Side-chain substitutions in a minibinder against a STAS/SEC14 domain-containing protein

The site on this Hymenobacteraceae STAS/SEC14 domain-containing protein mixes aromatic, polar and charged side chains across helices and loops. A binder, here a 94-residue helical minibinder, must cover nonpolar surface while compensating the polar groups it removes from water.

Target sequence: MSPSFLDAIALTHRPDLDVLILRWPQPVYSFTTREVYKQVLELAKATNARYWLFDIRSRGRLSKQDVAWLQDSFFPALHGELSHLTHVAYLLSPGHANDPETKASAEQMRTLPWYGKGADFEGFTSETEALHWLKKCQMIEVER

Starting binder: MDQDEIDKFEEIVDKLAKKKGYSEDTIYIMTSIGLAKLIKEYLKKNGVSNEESKRDLDYFKAFFEFVEEKKKKLSSEELSEAKIIIDKAFKEYN

Predicted complex (target, then binder):
């Protein structure tokens, strides 16, 4: 059962696009972050969704503890929870995309041992470009 | 209520519970119990007098309900240990 404090986020699977879409429309306290990611994983398992769009243009920054949890627990576990590499397109506000701390965090995550095995990421400021990238990932994997 | 204060308190509970060897799922519930208590004490001291606090109150109440549901997953021993850990965290936090 989803906690009621998550009603502000929109989480859905678009089977016509084969994309799991998370929209985080406003900043919330960080103690909701882990529950949001748990809900994403549950939906991804139920739908076998490996192509994720995370619209976090309005979310705000994650706490240090949340970033550590994602790096050390959530993403490393994806390898065992889902059968294939998950591709995550992050839709960012221009200010967020240009923030040096955001760039540094993304760079650090790309060096971690699970990167490219359980998940990989790309940042965008255009939803059209994000969806196009996810479609490219799909086409490469399906055409094989 | 300041997100930095929540983050600081969460970090202390996490550290103390990890030292006791609890699973990540159990630590998460213990941390949530502690955060609910921290928020309740904040509201008791400061009240809900401005527009931002009013918007947050519904959010906090929903979080309190979430925590009460999660507490049902802990044994009575784990709940007793959570109280000890959370009391220690408040001493370090203050």
């Amino acid at each position: 059962m989803s906690p009621s404090f998550l009603d502000a986020i929109a989480l859905t699977h678009r089977p016509d696009l084969d994309v799991l879409i998370l929209r985080w429309p406003q900043p919330v306290y960080s103690f909701t972050t882990r529950e949001v990611y748990k809900q994403v994983l549950e939906l991804a398992k139920a739908t076998n969704a490996r192509y994720w769009l995370f619209d976090i243009r309005s979310r705000g920054r994650l706490s240090k503890q949340d970033v550590a949890w994602l790096q050390d627990s959530f993403f490393p576990a994806l390898h065992g929870e889902l059968s294939h590499l998950t591709h995550v397109a992050y839709l960012l506000s221009p200010g967020h995309a240009n923030d040096p701390e955001t760039k540094a965090s993304a760079e650090q995550m790309r060096t971690l041992p699970w990167y490219g095995k359980g998940a990989d990421f790309e940042g965008f400021t255009s939803e059209t470009e994000a969806l196009h990238w996810l479609k490219k990932c799909q086409m490469i994997e399906v055409e094989r | 209520m300041d997100q930095d204060e929540i983050d600081k308190f969460e970090e202390i509970v996490d550290k103390l519970a990890k030292k006791k060897g609890y699973s990540e799922d159990t630590i998460y519930i213990m941390t949530s119990i502690g955060l609910a208590k921290l928020i309740k004490e904040y509201l008791k001291k400061n009240g809900v007098s401005n527009e931002e606090s009013k918007r947050d109150l519904d959010y906090f109440k929903a979080f309190f309900e979430f925590v009460e549901e999660k507490k049902k997953k802990l044994s009575s021993e784990e709940l007793s240990e959570a109280k000890i850990i959370i009391d220690k965290a408040f001493k370090e936090y203050n």

All structures and binding outcomes described here come from prediction rather than measurement. Each round modifies the reference, meaning the best design so far. Residues belong to the binder unless marked as the target's.

Round 1. I27→A + K37→E changes two helix 2 residues without steady target contacts. Upon these substitutions, the complex is predicted to form far less readily. No reliable binding arrangement emerges. Direct contacts do not explain the loss, which may reflect disturbance of the binder's own fold.

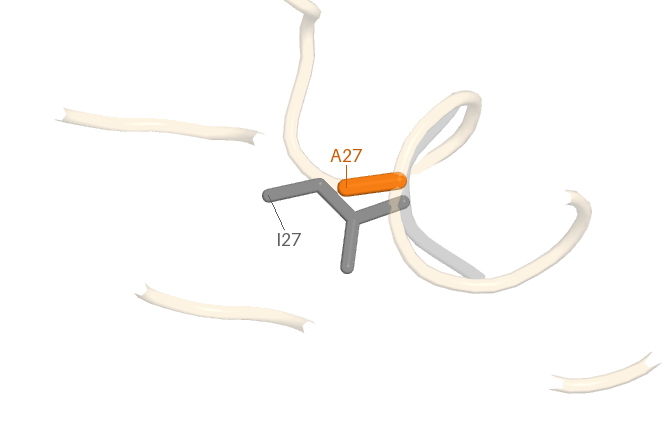
I27→A overlaid on the reference pose, with the old side chain gray and the new orange; target residues, blue in other close-ups, are too distant to appear. Here and below, any dashes link polar atoms that lie close in one sampled model; a bond that most other predictions lack is treated as absent in the text.

Round 2. Q3→E + K61→L replaces Q3, which lies against target Y29 and S30 and hydrogen-bonds to the latter, and K61, which has no steady contact. Compared with the reference, the pair is predicted to reduce affinity. The binder's placement becomes uncertain. Glutamate lacks glutamine's side-chain hydrogen-bond donor, which may contribute.

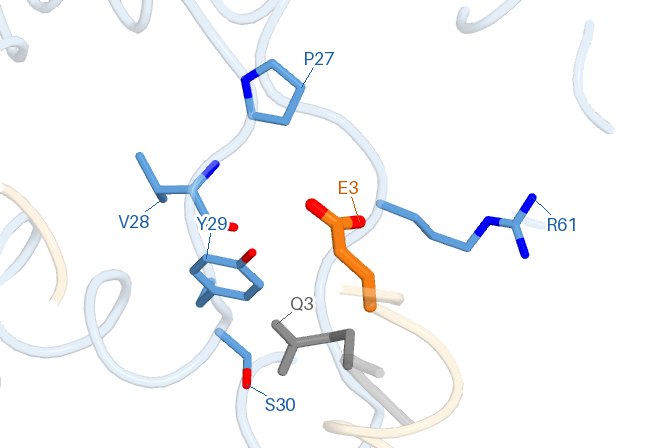
Q3→E beside target Y29, S30 and R61.

Round 3. Y59→S + F63→V shrinks two helix 3 aromatics: Y59 meets target F5 and V28, and F63 meets target F31. The variant's predicted affinity falls sharply relative to the reference. It has no dependable pose, plausibly because the smaller side chains leave hydrophobic surface uncovered.

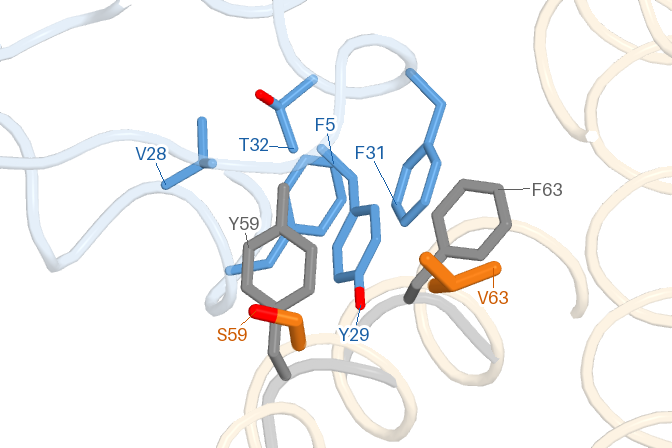
Y59→S + F63→V overlaid on the reference pose, with target F5, V28 and F31.

Round 4. Q3→L + Y59→S replaces the amide bonded to target S30 and the ring against target F5 and V28. Should it be adopted, the target is expected to be held more weakly. The geometry is unresolved, but lost hydrogen bonding and lost ring packing could both contribute.

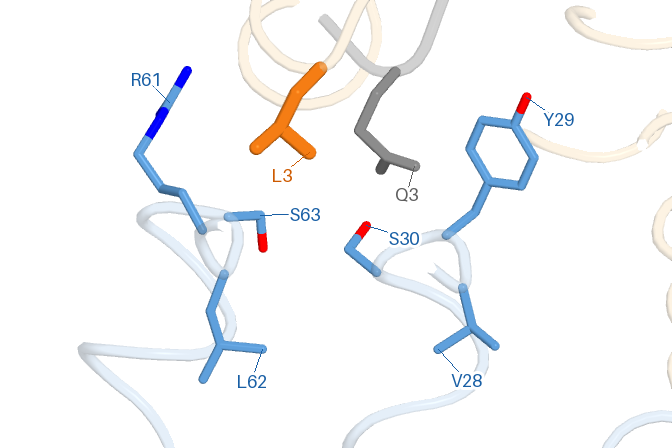
Q3→L near target Y29, S30 and R61.

Round 5. Q3→I + Y59→V puts branched hydrocarbons at those same two contact points. The predicted effect on binding is about neutral, and the reference stands. I3 grazes target R61, V59 rests against target F31, and D4 and D7 gain salt bridges to target R61. These new contacts may offset the ones given up.

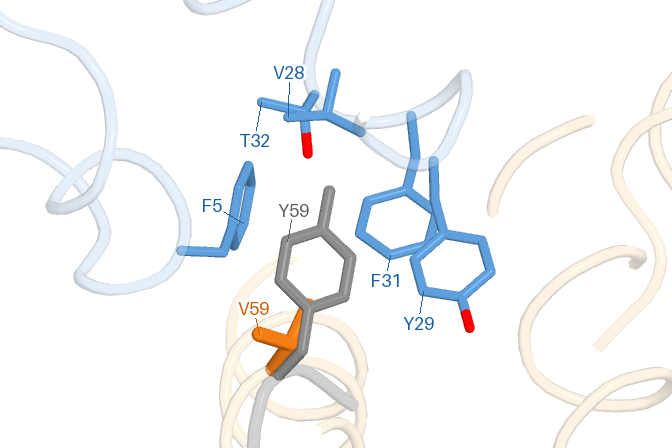
Y59→V among target F5, V28 and F31.

Round 6. L35→V + F66→L trims L35, which touches target F31, and F66, which touches target P3, F5 and E35. Upon this change, the modelled complex forms about as readily, and the pair is not retained. V35 only brushes target F31, L66 loses target P3, and Y28 loses its hydrogen bond to target E35. A new salt bridge from E11 to target K64 may compensate.

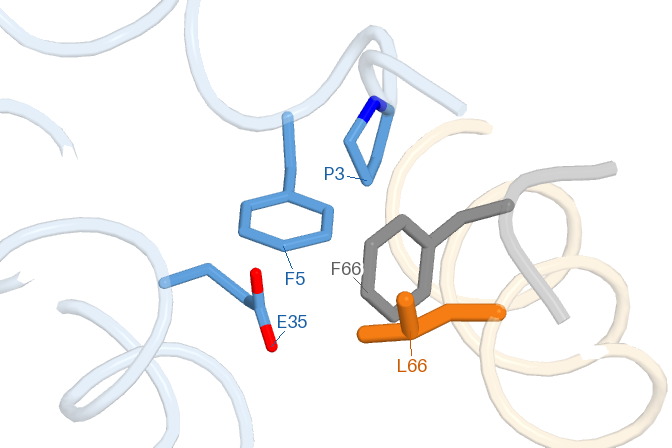
F66→L beside target P3, F5 and E35.

Round 7. E11→L + K70→E alters residues that lightly touch target Q65 and E35, respectively. The pair is predicted to roughly preserve affinity, leaving the reference unchanged. L11 settles against target Q65, while E70 has no steady partner, suggesting that these peripheral positions allow some variation.

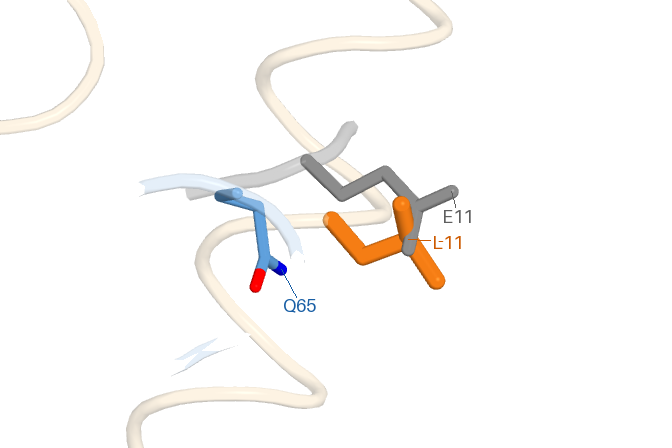
E11→L beside target Q65.

Round 8. I6→S + F60→A + F66→W changes two residues lying against target Y29 and F31, plus the ring against target P3, F5 and E35. The variant's computed affinity decreases. No trustworthy pose results. Lost hydrophobic coverage or crowding by tryptophan could be responsible, and the effects cannot be separated.

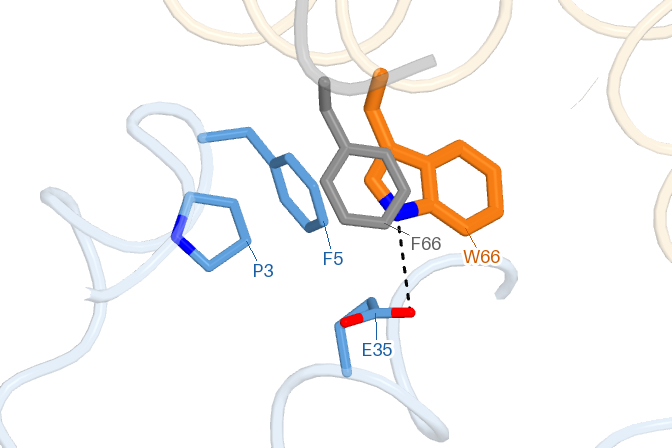
F66→W with target P3, F5 and E35.

Round 9. E10→Q + E24→D + L35→I alters light contacts with target S30 and Q65, a hydrogen bond to target S73, and packing against target F31, respectively. Should it be adopted, the target is expected to be held more tightly, so it becomes the reference. Q10 additionally skims target S63 and D66, D24 has no steady contact, and I35 still meets target F31. Removing a negative charge near target D66 may help, although no substitution is isolated.

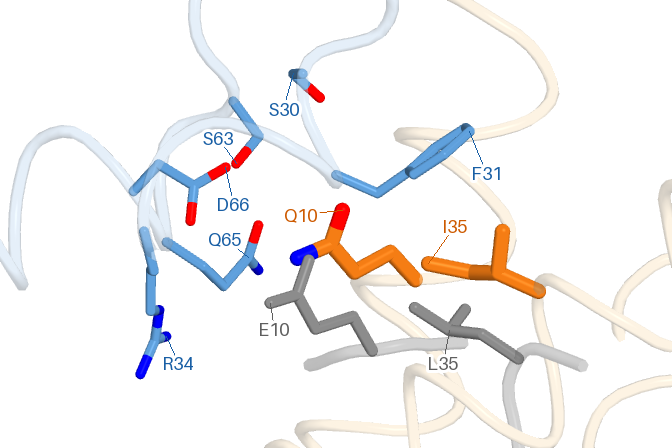
E10→Q + L35→I with target S30, F31, Q65 and D66.

Round 10. D7→Y + S49→K replaces D7, which hydrogen-bonds to target S30 and touches target S63, and a loop serine without steady contacts. The predicted effect on binding is positive, and both are carried forward. Y7 spans target S30, R61, L62 and S63 and hydrogen-bonds to the backbone of target R61; K49 remains unengaged. D24 gains a salt bridge to target R34. These additions may outweigh Q3's loss of packing and of its bond to the target S30 backbone.

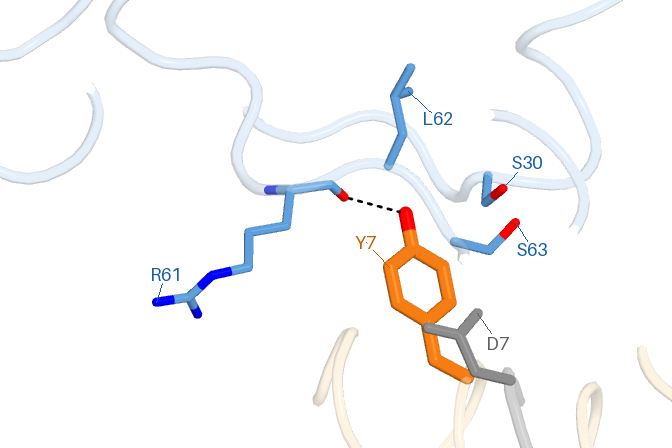
D7→Y beside target S30, R61, L62 and S63.

Round 11. Y7→D + I35→L restores two starting residues, replacing the ring along target R61 to S63 and the isoleucine against target F31. Upon this reversion, the complex is predicted to form less readily. D7 bonds to target S30 and R61, L35 meets target F31, and Q3 recovers its contacts, but D24 loses its salt bridge. The recovered interactions apparently fall short of replacing those lost.

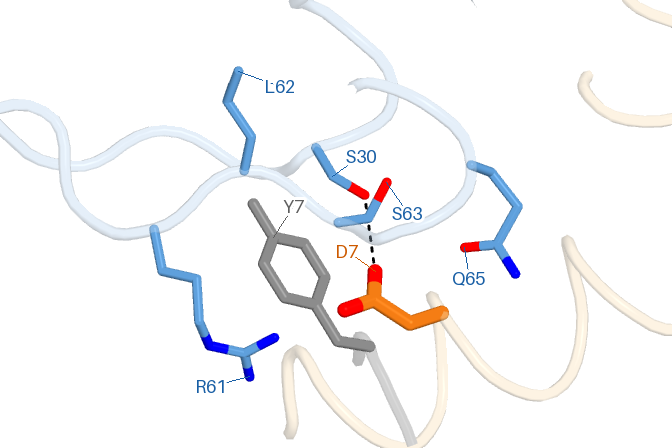
Y7→D with target S30, R61 and S63.

Round 12. Y7→D + Q10→K removes the same ring and puts a positive charge where Q10 skims target S30, S63 and Q65. Compared with the reference, the pair is predicted to reduce affinity greatly. No reliable pose is found. Lysine may be unwelcome near target R61, though its contribution is not isolated.

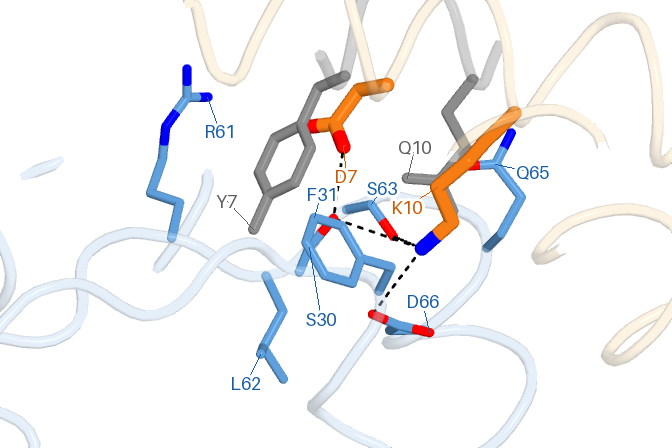
Y7→D + Q10→K near target S30, R61, S63 and Q65.

Round 13. Y7→K + E11→R replaces the tyrosine along target R61 to S63 and a glutamate grazing target K64 and Q65. The variant's predicted affinity drops steeply. Its placement is uncertain, but repulsion between the added positive charges and target R61 and K64 is a plausible cause.

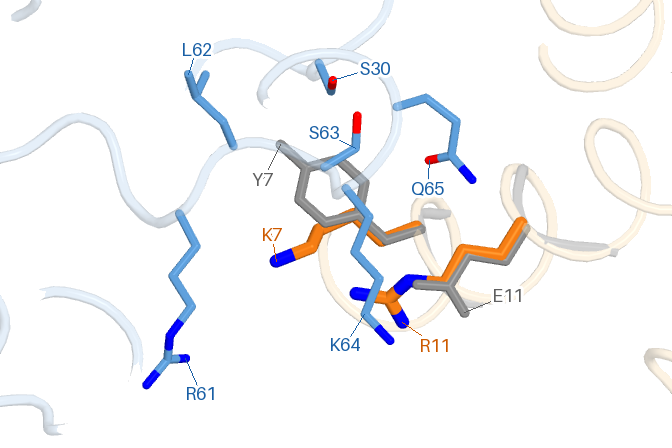
Y7→K + E11→R overlaid on the reference pose, with target R61, S63, K64 and Q65.

Round 14. Y7→D + A62→G removes that tyrosine along with a methyl group resting against target S4 and F5. Should it be adopted, the target is expected to be held far more tightly, and it becomes the reference. D7 only brushes target S30 and S63, G62 only brushes target S4 and F5, and Q3 regains its contacts. Since Y7→D accompanies losses in rounds 11 and 12, glycine may be helping, perhaps by letting helix 3 sit closer. It is never tested alone, however, and these contacts do not explain so large a gain.

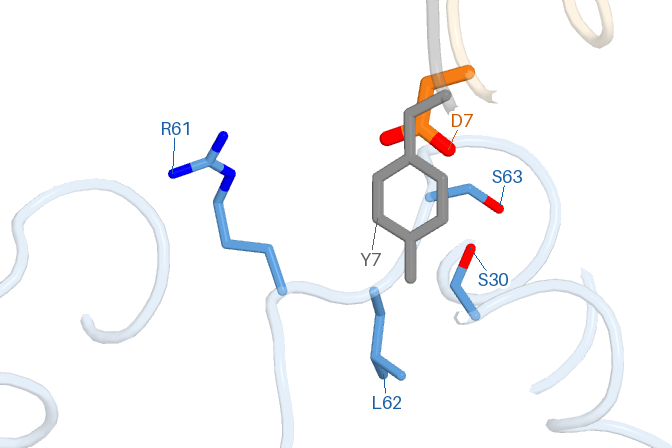
Y7→D beside target S30, R61, L62 and S63.

Round 15. M1→W + Y59→V changes M1, whose backbone hydrogen-bonds to target Y29, and Y59. That tyrosine now touches target F5, A8, V28, Y29, F31 and T32, hydrogen-bonding to target T32 and the target Y29 backbone. The predicted effect on binding is strongly negative. W1 lies against target Y29, V59 reaches only target Y29 and F31, and the E11 and D24 salt bridges disappear. Valine is tolerated in round 5, so the difference may reflect Y59's now broader role or the different accompanying substitution.

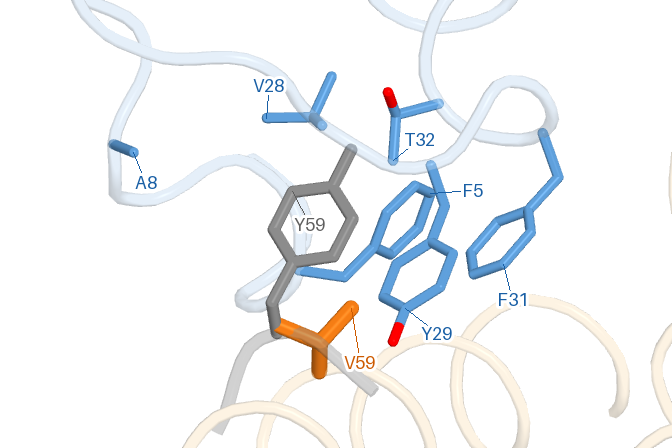
Y59→V among target F5, A8, V28, Y29, F31 and T32.

Round 16. F66→Y + E69→R adds a hydroxyl to the ring against target P3, F5 and E35 and reverses a charge grazing target M1. Upon this change, the modelled complex forms far less readily. Y66 keeps those partners and hydrogen-bonds to target E35, while R69 brushes target P3. Y28 loses its bond to target E35, and salt bridges from D14 and D25 replace those from E11 and D24. The rearranged polar network appears to be a poor exchange.

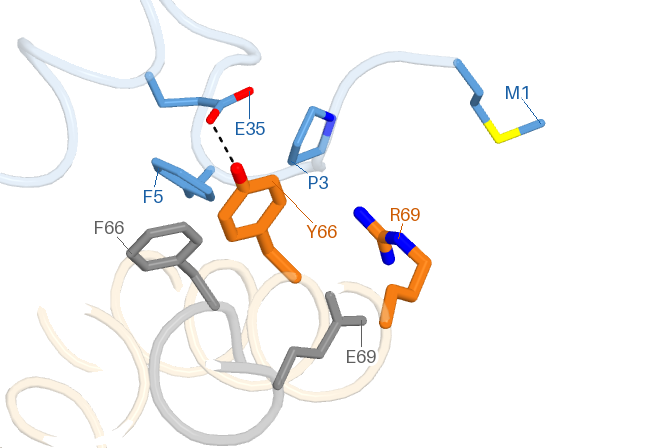
F66→Y + E69→R with target M1, P3, F5 and E35.

Round 17. E65→K + F66→E changes a glutamate without steady contacts and the same phenylalanine. The variant's computed affinity is much lower than the reference's. K65 finds no steady partner, E66 retains only target F5, and D24 loses its salt bridge. A carboxylate probably suits neither the nonpolar patch nor the neighboring target E35.

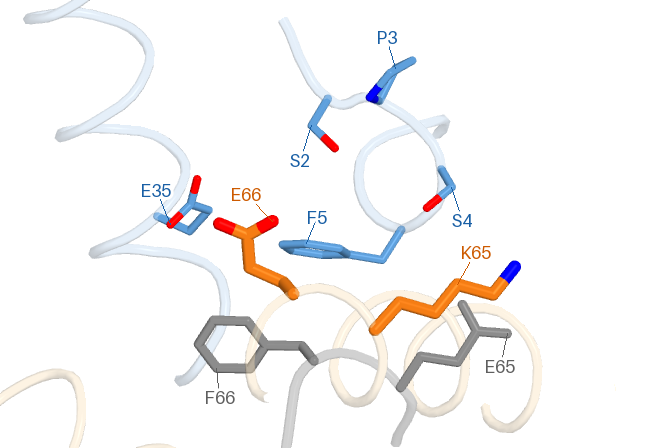
E65→K + F66→E near target P3, S4, F5 and E35.

Round 18. I39→T + F66→H makes two contacts more polar, one with target F31 and the other with target P3, F5 and E35. Should it be adopted, the target is expected to be held far more weakly. No dependable arrangement emerges, possibly reflecting the cost of burying polar groups against hydrophobic rings.

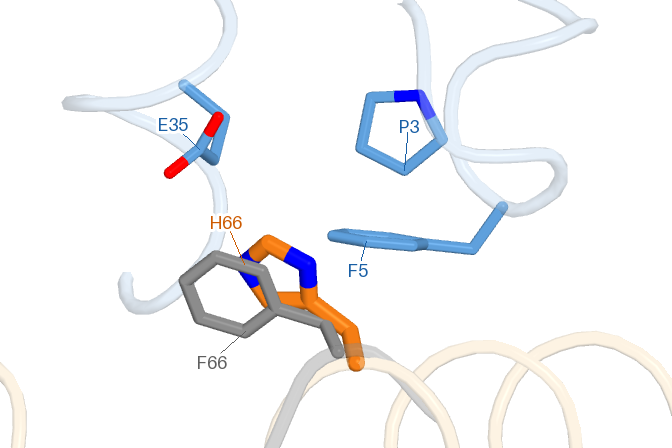
F66→H beside target P3, F5 and E35.

Round 19. F60→D + F66→I replaces the ring against target Y29 and F31 and the ring against target P3, F5 and E35. The predicted effect on binding is strongly negative, and the pose is uncertain. Since round 6 tolerates leucine at position 66, buried charge at position 60 is a plausible cause, though isoleucine's shape may also matter.

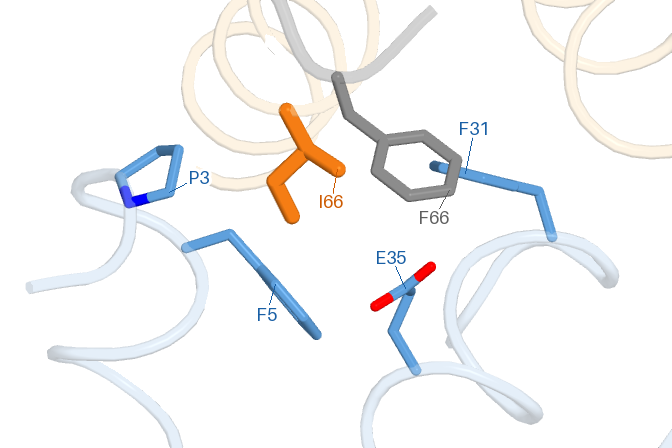
F66→I with target P3, F5, F31 and E35.

The best design overall comes from round 14 and is predicted to bind far better than the start. It carries E10→Q + E24→D + L35→I + S49→K + A62→G, with position 7 back at aspartate.

Final binder: MDQDEIDKFQEIVDKLAKKKGYSDDTIYIMTSIGIAKLIKEYLKKNGVKNEESKRDLDYFKGFFEFVEEKKKKLSSEELSEAKIIIDKAFKEYN

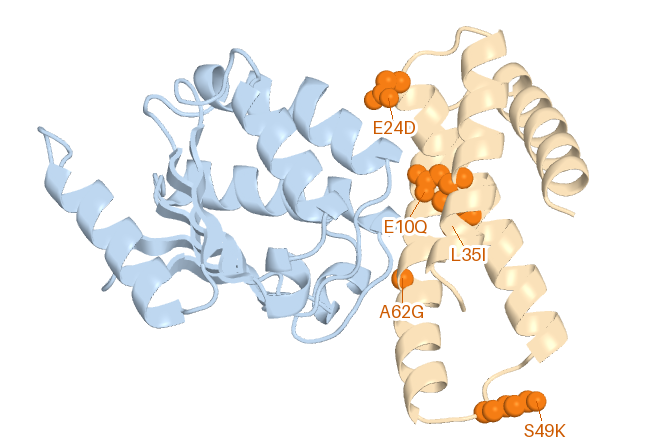
The final complex, with the target pale blue, the binder pale orange and side chains differing from the start as orange spheres.

The predictions favor a hydrophobic center over target F5, Y29 and F31, built from aliphatic I6, I35 and I39 and aromatic Y59, F60, F63 and F66. Tyrosine at position 59 supplies both broad packing and hydrogen bonds, and the best design has glycine nearby at position 62. Position 66 appears best served by phenylalanine, with leucine tolerated in one pairing.

Around that center, the predictions favor neutral amides at positions 3 and 10, facing target S30 and Q65, and acids at positions 4, 11 and 24, paired with target R61, K64 and R34. Y28 and D56 add hydrogen bonds to target E35 and Y29, and position 7 accepts aspartate or tyrosine depending on context. They disfavor positive charges at positions 7, 10 and 11, small polar or charged replacements in the center, and polar or enlarged side chains at position 66. Because every round combines substitutions, these single-position preferences remain inferences.